# A nanobody against an acyltransferase family protein

A threonine on a strand of the target, an acyltransferase family protein from Pseudomonadota, offered a hydroxyl group amid valines, with acidic residues in the surrounding loops. The binder was a 118-residue nanobody, numbered here sequentially rather than by an antibody scheme. All structures and binding effects were computed from modelled interfaces, not measured.

Target sequence: MIRKNPSGDLPLIAESAYVDKTAIICGKVVIGEFSSIAHRSIVHGPCTVGNRVFIGFNSVLFNCVVGDGCVVRHNSVVDGRDLPEAFYVPSTTRIGPNTDLSQYPPVSVSASEFSEDVARTNVDLVRGYKALQNEF

Starting nanobody: QVQLVESGGGLVRPGGSLRLSCAASGSISRFLIMGWYRQAPGKQRELVARITAVDMTRYADSVKGRFTISRDNAKNAVYLQMNSLKPEDTAVYYCNAKAFSGTSKNYWGQGTQVTVSS

Each trial altered the running best, and changes were carried forward only where stated.

## Trial 1

In CDR3, phenylalanine 100 went to leucine and serine 101 to threonine. The ring had rested on the target's Leu12, Ala14 and Val30, while the serine grazed Glu33. Against the target, the pair made for an essentially unchanged binder in the prediction. Leucine kept Leu12 and Val30, perhaps enough nonpolar cover, although threonine found no steady partner and polar links to the target's Asp68 and Asp82 were lost elsewhere.

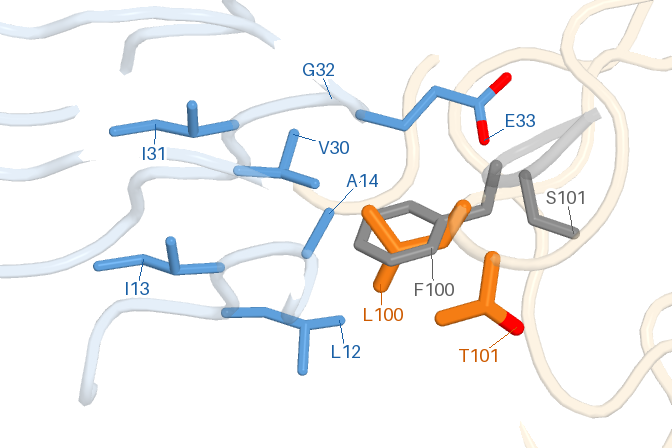
Phenylalanine 100 to leucine and serine 101 to threonine, with old side chains gray, new ones orange, and target residues including Leu12 and Val30 blue. The close-ups each come from a single predicted structure, whose polar contacts are dashed; the text goes by what most predictions agree on, which may be fewer bonds.

## Trial 2

Isoleucine 33, in CDR1 and just reaching the target's Val65, went to valine, and phenylalanine 100, on its nonpolar patch, to tyrosine. These changes probably made no difference to predicted binding. Valine had no lasting contact, and tyrosine traded the target's Leu12 for Glu33, apparently an even exchange.

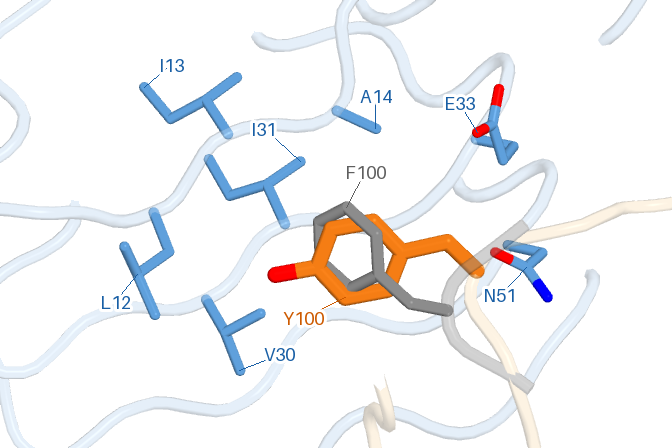
Phenylalanine 100 to tyrosine, beside the target's Ala14, Val30 and Glu33.

## Trial 3

Methionine 56 went to glutamine and serine 104 to glycine. The methionine, in CDR2, had lain against the target's Pro46, Cys47, Asn63, Cys64 and Val65; the serine had hydrogen-bonded to Asp68. Predicted affinity increased over the running best, and both changes were kept.

Glutamine hydrogen-bonded to the target's backbone at Pro46, Thr48 and Cys64, and to the Thr48 side chain, while glycine gave up the Asp68 bond. An amide can satisfy backbone groups that methionine merely covers, which plausibly explained the gain, though neither change was tested alone.

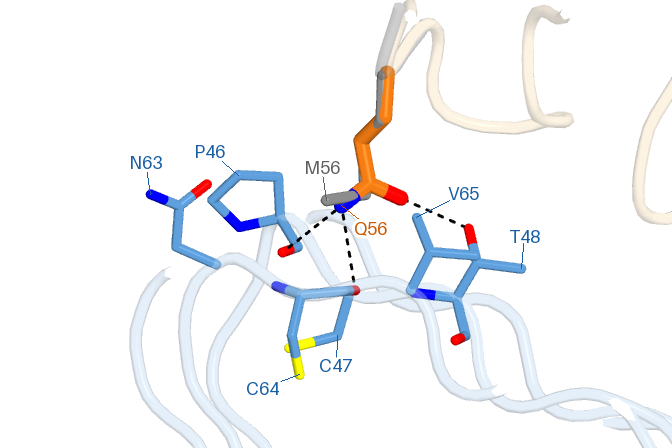
Methionine 56 to glutamine, among the target's Pro46, Thr48 and Cys64.

## Trial 4

Alanine 53 went to glycine and glycine 102 to leucine. The first had brushed the target's Val30, the second Glu33, Phe34, Asn51 and Arg52. In the model, this appeared to leave the nanobody worse at binding. Leucine settled against the target's Phe34 and Arg52, but the binder's Leu32 lost Val30. A looser CDR2 or the added bulk may have shifted the fit.

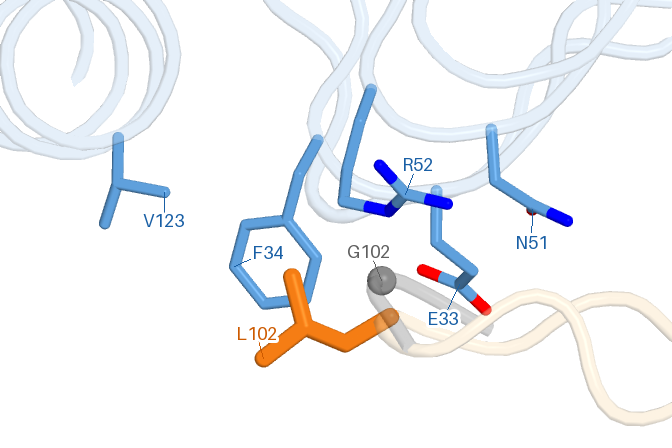
Glycine 102 to leucine, near the target's Phe34 and Arg52.

## Trial 5

Lysine 98, salt-bridged to the target's Asp68 and Glu85, went to glutamine, and serine 101, whose backbone bonded to Asn51, to aspartate. As computed, this rendered the binder about as sticky as before. Glutamine hydrogen-bonded to Asp68, perhaps offsetting the lost bridges, and aspartate only skimmed the target's Glu33.

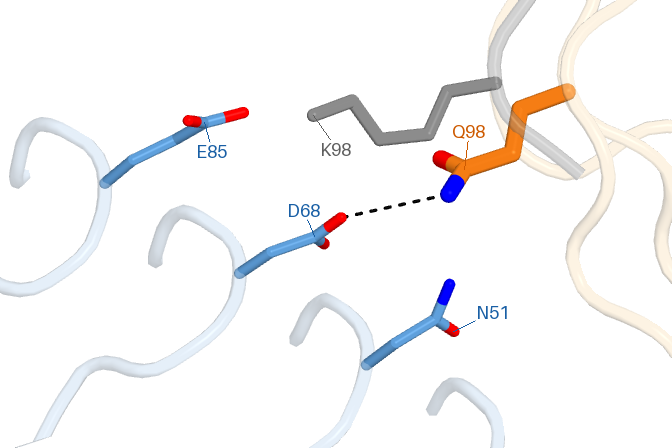
Lysine 98 to glutamine, with the target's Asp68 and Glu85.

## Trial 6

Leucine 32, seated on the target's Val30 and Gly50, went to phenylalanine, and glutamine 56, bonded around Thr48, to glycine. The pair made for a far worse predicted binder. No reliable pose emerged, so I could only suspect the missing amide, crowding by the ring, or both.

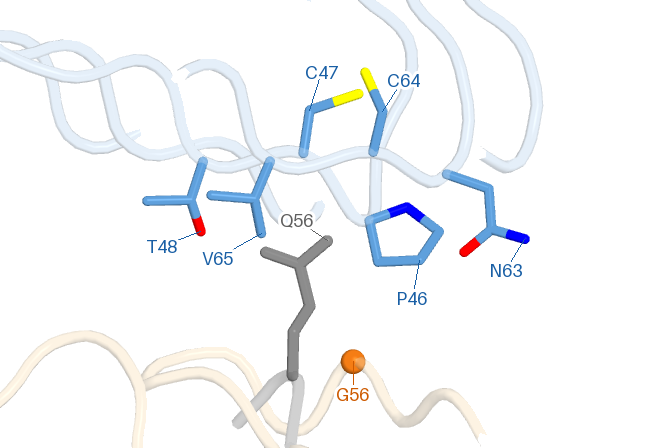
Glutamine 56 to glycine, with the target's Pro46, Thr48 and Cys64.

## Trial 7

Arginine 50 went to aspartate and glutamine 56 to isoleucine. The arginine had leaned on the target's Val65 and paired with Asp82, beside the glutamine's hydrogen bonds. The changes were predicted to impair binding severely. The nanobody could not be placed with confidence. Aspartate would be expected to repel Asp82, and isoleucine's side chain cannot hydrogen-bond, so either could have been responsible.

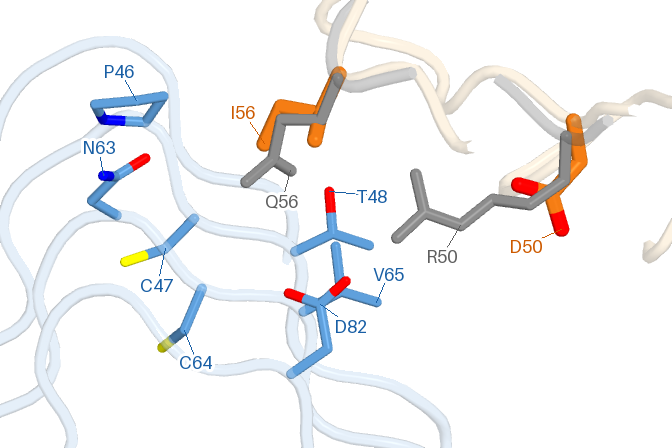
Arginine 50 to aspartate and glutamine 56 to isoleucine, with the target's Thr48, Val65 and Asp82.

## Trial 8

Alanine 99 and serine 101, both bonded through their backbones to the target's Asn51, each went to threonine. Computed affinity stayed near that of the running best. Residue 99 kept its bond and residue 101 switched to the target's Glu33; main-chain bonding presumably left room for these side chains.

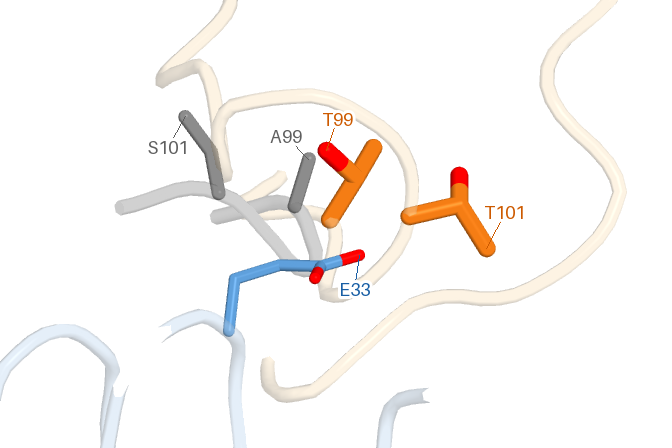
Alanine 99 and serine 101 to threonine near the target's Glu33, with the old binder laid onto the new pose.

## Trial 9

Lysine 98, bridging the target's Asp68 and Glu85, went to arginine, and alanine 99, bonded to Asn51, to serine. The modelled nanobody appeared worse at binding. Arginine kept both salt bridges but no longer packed against Asp68, and serine lost the backbone bond. Conserving the charge was apparently not enough.

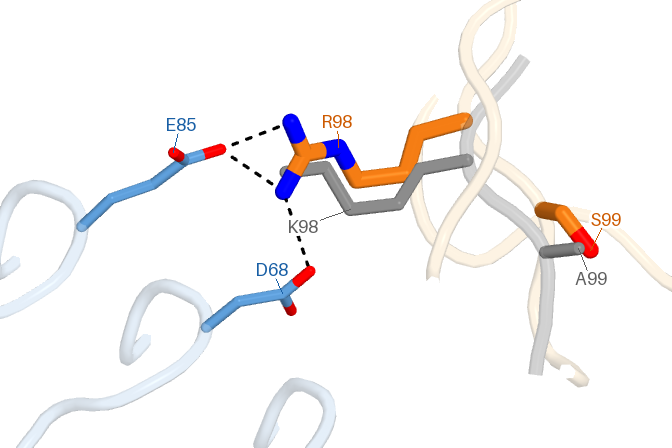
Lysine 98 to arginine and alanine 99 to serine, with the target's Asp68 and Glu85.

## Trial 10

Lysine 98, at the same acidic pair, went to tyrosine, and phenylalanine 100, then spanning the target's Leu12, Ala14, Val30, Gly32 and Glu33, to leucine. This rendered the binder far less sticky in the prediction, with no trustworthy pose. Since leucine had been tolerated in trial 1, a bulky ring at 98 was the likelier cause.

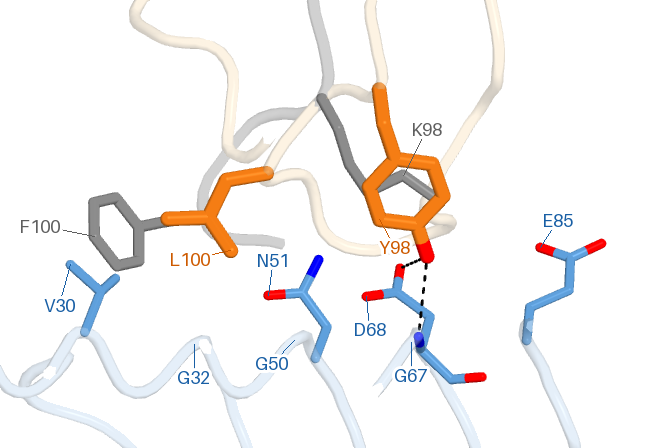
Lysine 98 to tyrosine and phenylalanine 100 to leucine, with the target's Val30, Asp68 and Glu85.

## Trial 11

Threonine 52 went to isoleucine and alanine 53 to valine. The threonine had hydrogen-bonded to the target's Thr48 and touched Val65; the alanine had grazed Val30. Together they made for a much poorer computed binder. The placement was uncertain, but losing a hydroxyl and adding bulk so close to the strands could have spoiled the fit.

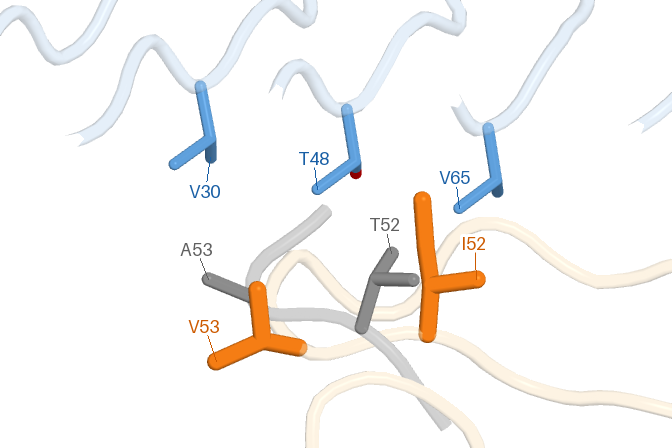
Threonine 52 to isoleucine and alanine 53 to valine, with the target's Val30, Thr48 and Val65.

## Trial 12

Threonine 52, partner of the target's Thr48, went to histidine, and alanine 99, partner of Asn51, to serine. This probably impaired modelled binding greatly. No convincing complex formed. Histidine may have been too large despite being polar, although the serine had also accompanied the decline in trial 9.

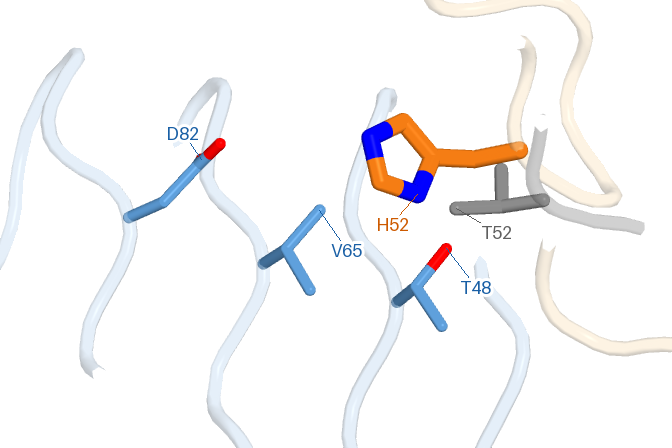
Threonine 52 to histidine, with the target's Thr48, Val65 and Asp82.

## Trial 13

Glutamine 56, bonded to the target's backbone, went to phenylalanine, and threonine 103, which had no stable contact, to tyrosine. Predicted affinity fell far below the running best, and the pose was unresolved. Replacing the amide with a ring seemed the likelier cause, given how little residue 103 had touched.

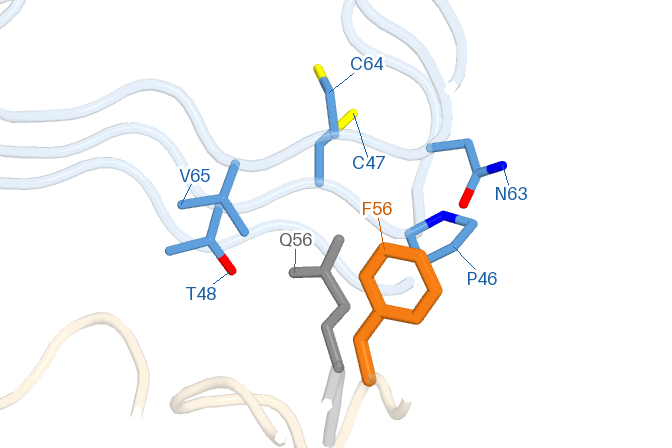
Glutamine 56 to phenylalanine, with the target's Pro46, Thr48 and Cys64.

## Trial 14

Isoleucine 33, at the fringe of the target's Val65, went to methionine, and glycine 102, loosely beside Phe34 and Arg52, to alanine. In the model, the nanobody appeared better at binding, and both changes were kept.

Alanine packed against the target's Phe34 and made a backbone hydrogen bond to Arg52. Methionine only brushed Thr48 and Val65, and the binder's Val54 slipped off the target's Val30. The contacts pointed to alanine, without isolating it.

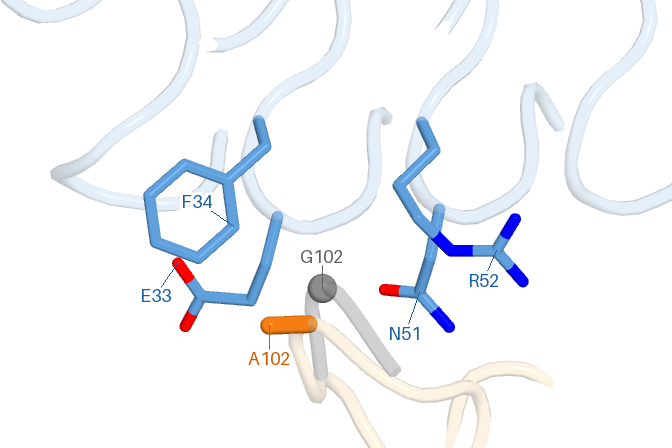
Glycine 102 to alanine, near the target's Phe34 and Arg52.

## Trial 15

Phenylalanine 100, now on the target's Val30, Gly32 and Glu33, went to glutamate, and alanine 102, on Phe34, to valine. The computed binder was hardly more or less sticky. Valine preserved alanine's contacts, and glutamate lay on the target's Ala14 and Gly32, near the like-charged Glu33. Added packing by the binder's Arg30 and Val54 may have balanced any repulsion.

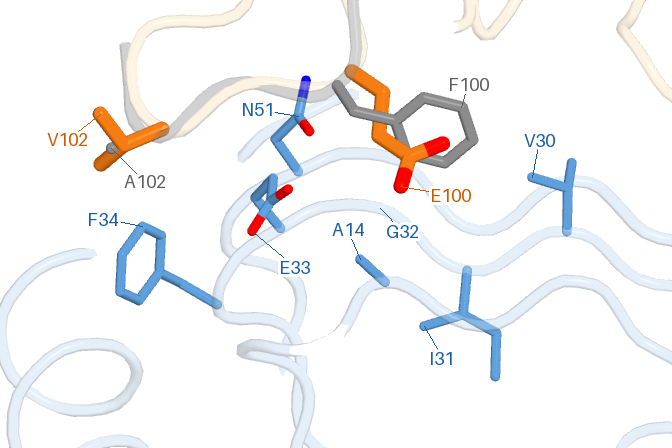
Phenylalanine 100 to glutamate and alanine 102 to valine, with the target's Ala14, Glu33 and Phe34.

## Trial 16

Alanine 99, bonded to the target's Asn51, went to serine, and glycine 104, lightly touching Asn51, Arg52 and Asp68, to leucine. The pair made for a worse predicted binder. Serine kept the backbone bond and leucine gained packing against Asn51 and Arg52, so the contacts did not explain the loss.

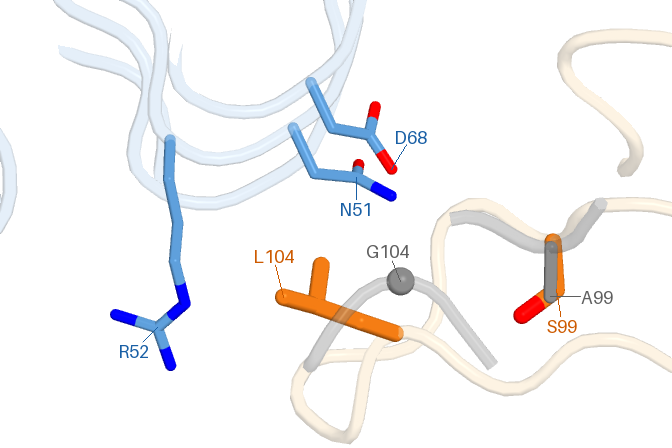
Alanine 99 to serine and glycine 104 to leucine, with the target's Asn51, Arg52 and Asp68.

## Trial 17

Arginine 58, just reaching the target's Asp82, went to lysine, and phenylalanine 100, on Val30, Gly32 and Glu33, to methionine. The changes were predicted to improve binding, and both were kept.

Lysine stayed peripheral. Methionine lay on the target's Ala14 and Gly32, while the binder's Ala53 and Val54 closed onto the target's Val30, with Val54 also reaching Val29. A flexible chain in place of the ring may have let CDR2 settle, though the two changes could not be separated.

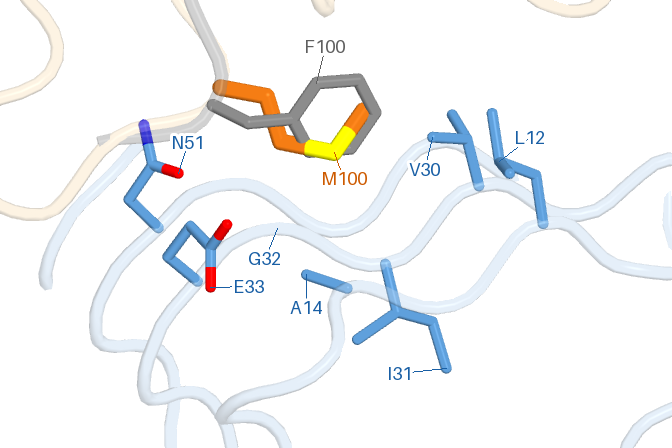
Phenylalanine 100 to methionine, with the target's Ala14, Val30 and Gly32.

## What this target wants

The design from trial 17 was the best overall, predicted to bind far better than the start. It carried Met33, Gln56, Lys58, Met100, Ala102 and Gly104, and its interface was modelled with confidence.

Final nanobody: QVQLVESGGGLVRPGGSLRLSCAASGSISRFLMMGWYRQAPGKQRELVARITAVDQTKYADSVKGRFTISRDNAKNAVYLQMNSLKPEDTAVYYCNAKAMSATGKNYWGQGTQVTVSS

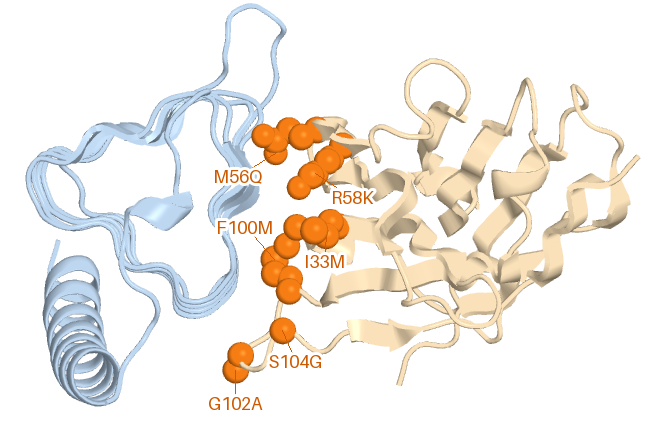
The final complex, with the target pale blue, the binder pale orange, and side chains that differ from the start as orange spheres.

The predictions favored precise polar pairing in CDR2: an amide at 56 for the target's backbone around Thr48, a small hydroxyl-bearing residue at 52 for Thr48 itself, and arginine at 50 opposite Asp82. Beside these, the binder's Leu32, Ala53 and Val54 gave the target's Val30 a compact nonpolar cover.

In CDR3, they favored lysine at 98 facing the target's Asp68 and Glu85, with glutamine tolerated; backbone bonds from 99 and 101 to Asn51; and alanine or valine at 102 against Phe34. Position 100 was permissive, with methionine in the best design.

They disfavored glycine, isoleucine or phenylalanine at 56, larger residues at 52, an acid at 50 and a ring at 98, and, less clearly, serine at 99 or leucine at 102 or 104. Because every change came paired with another, these single-position preferences remained inferences.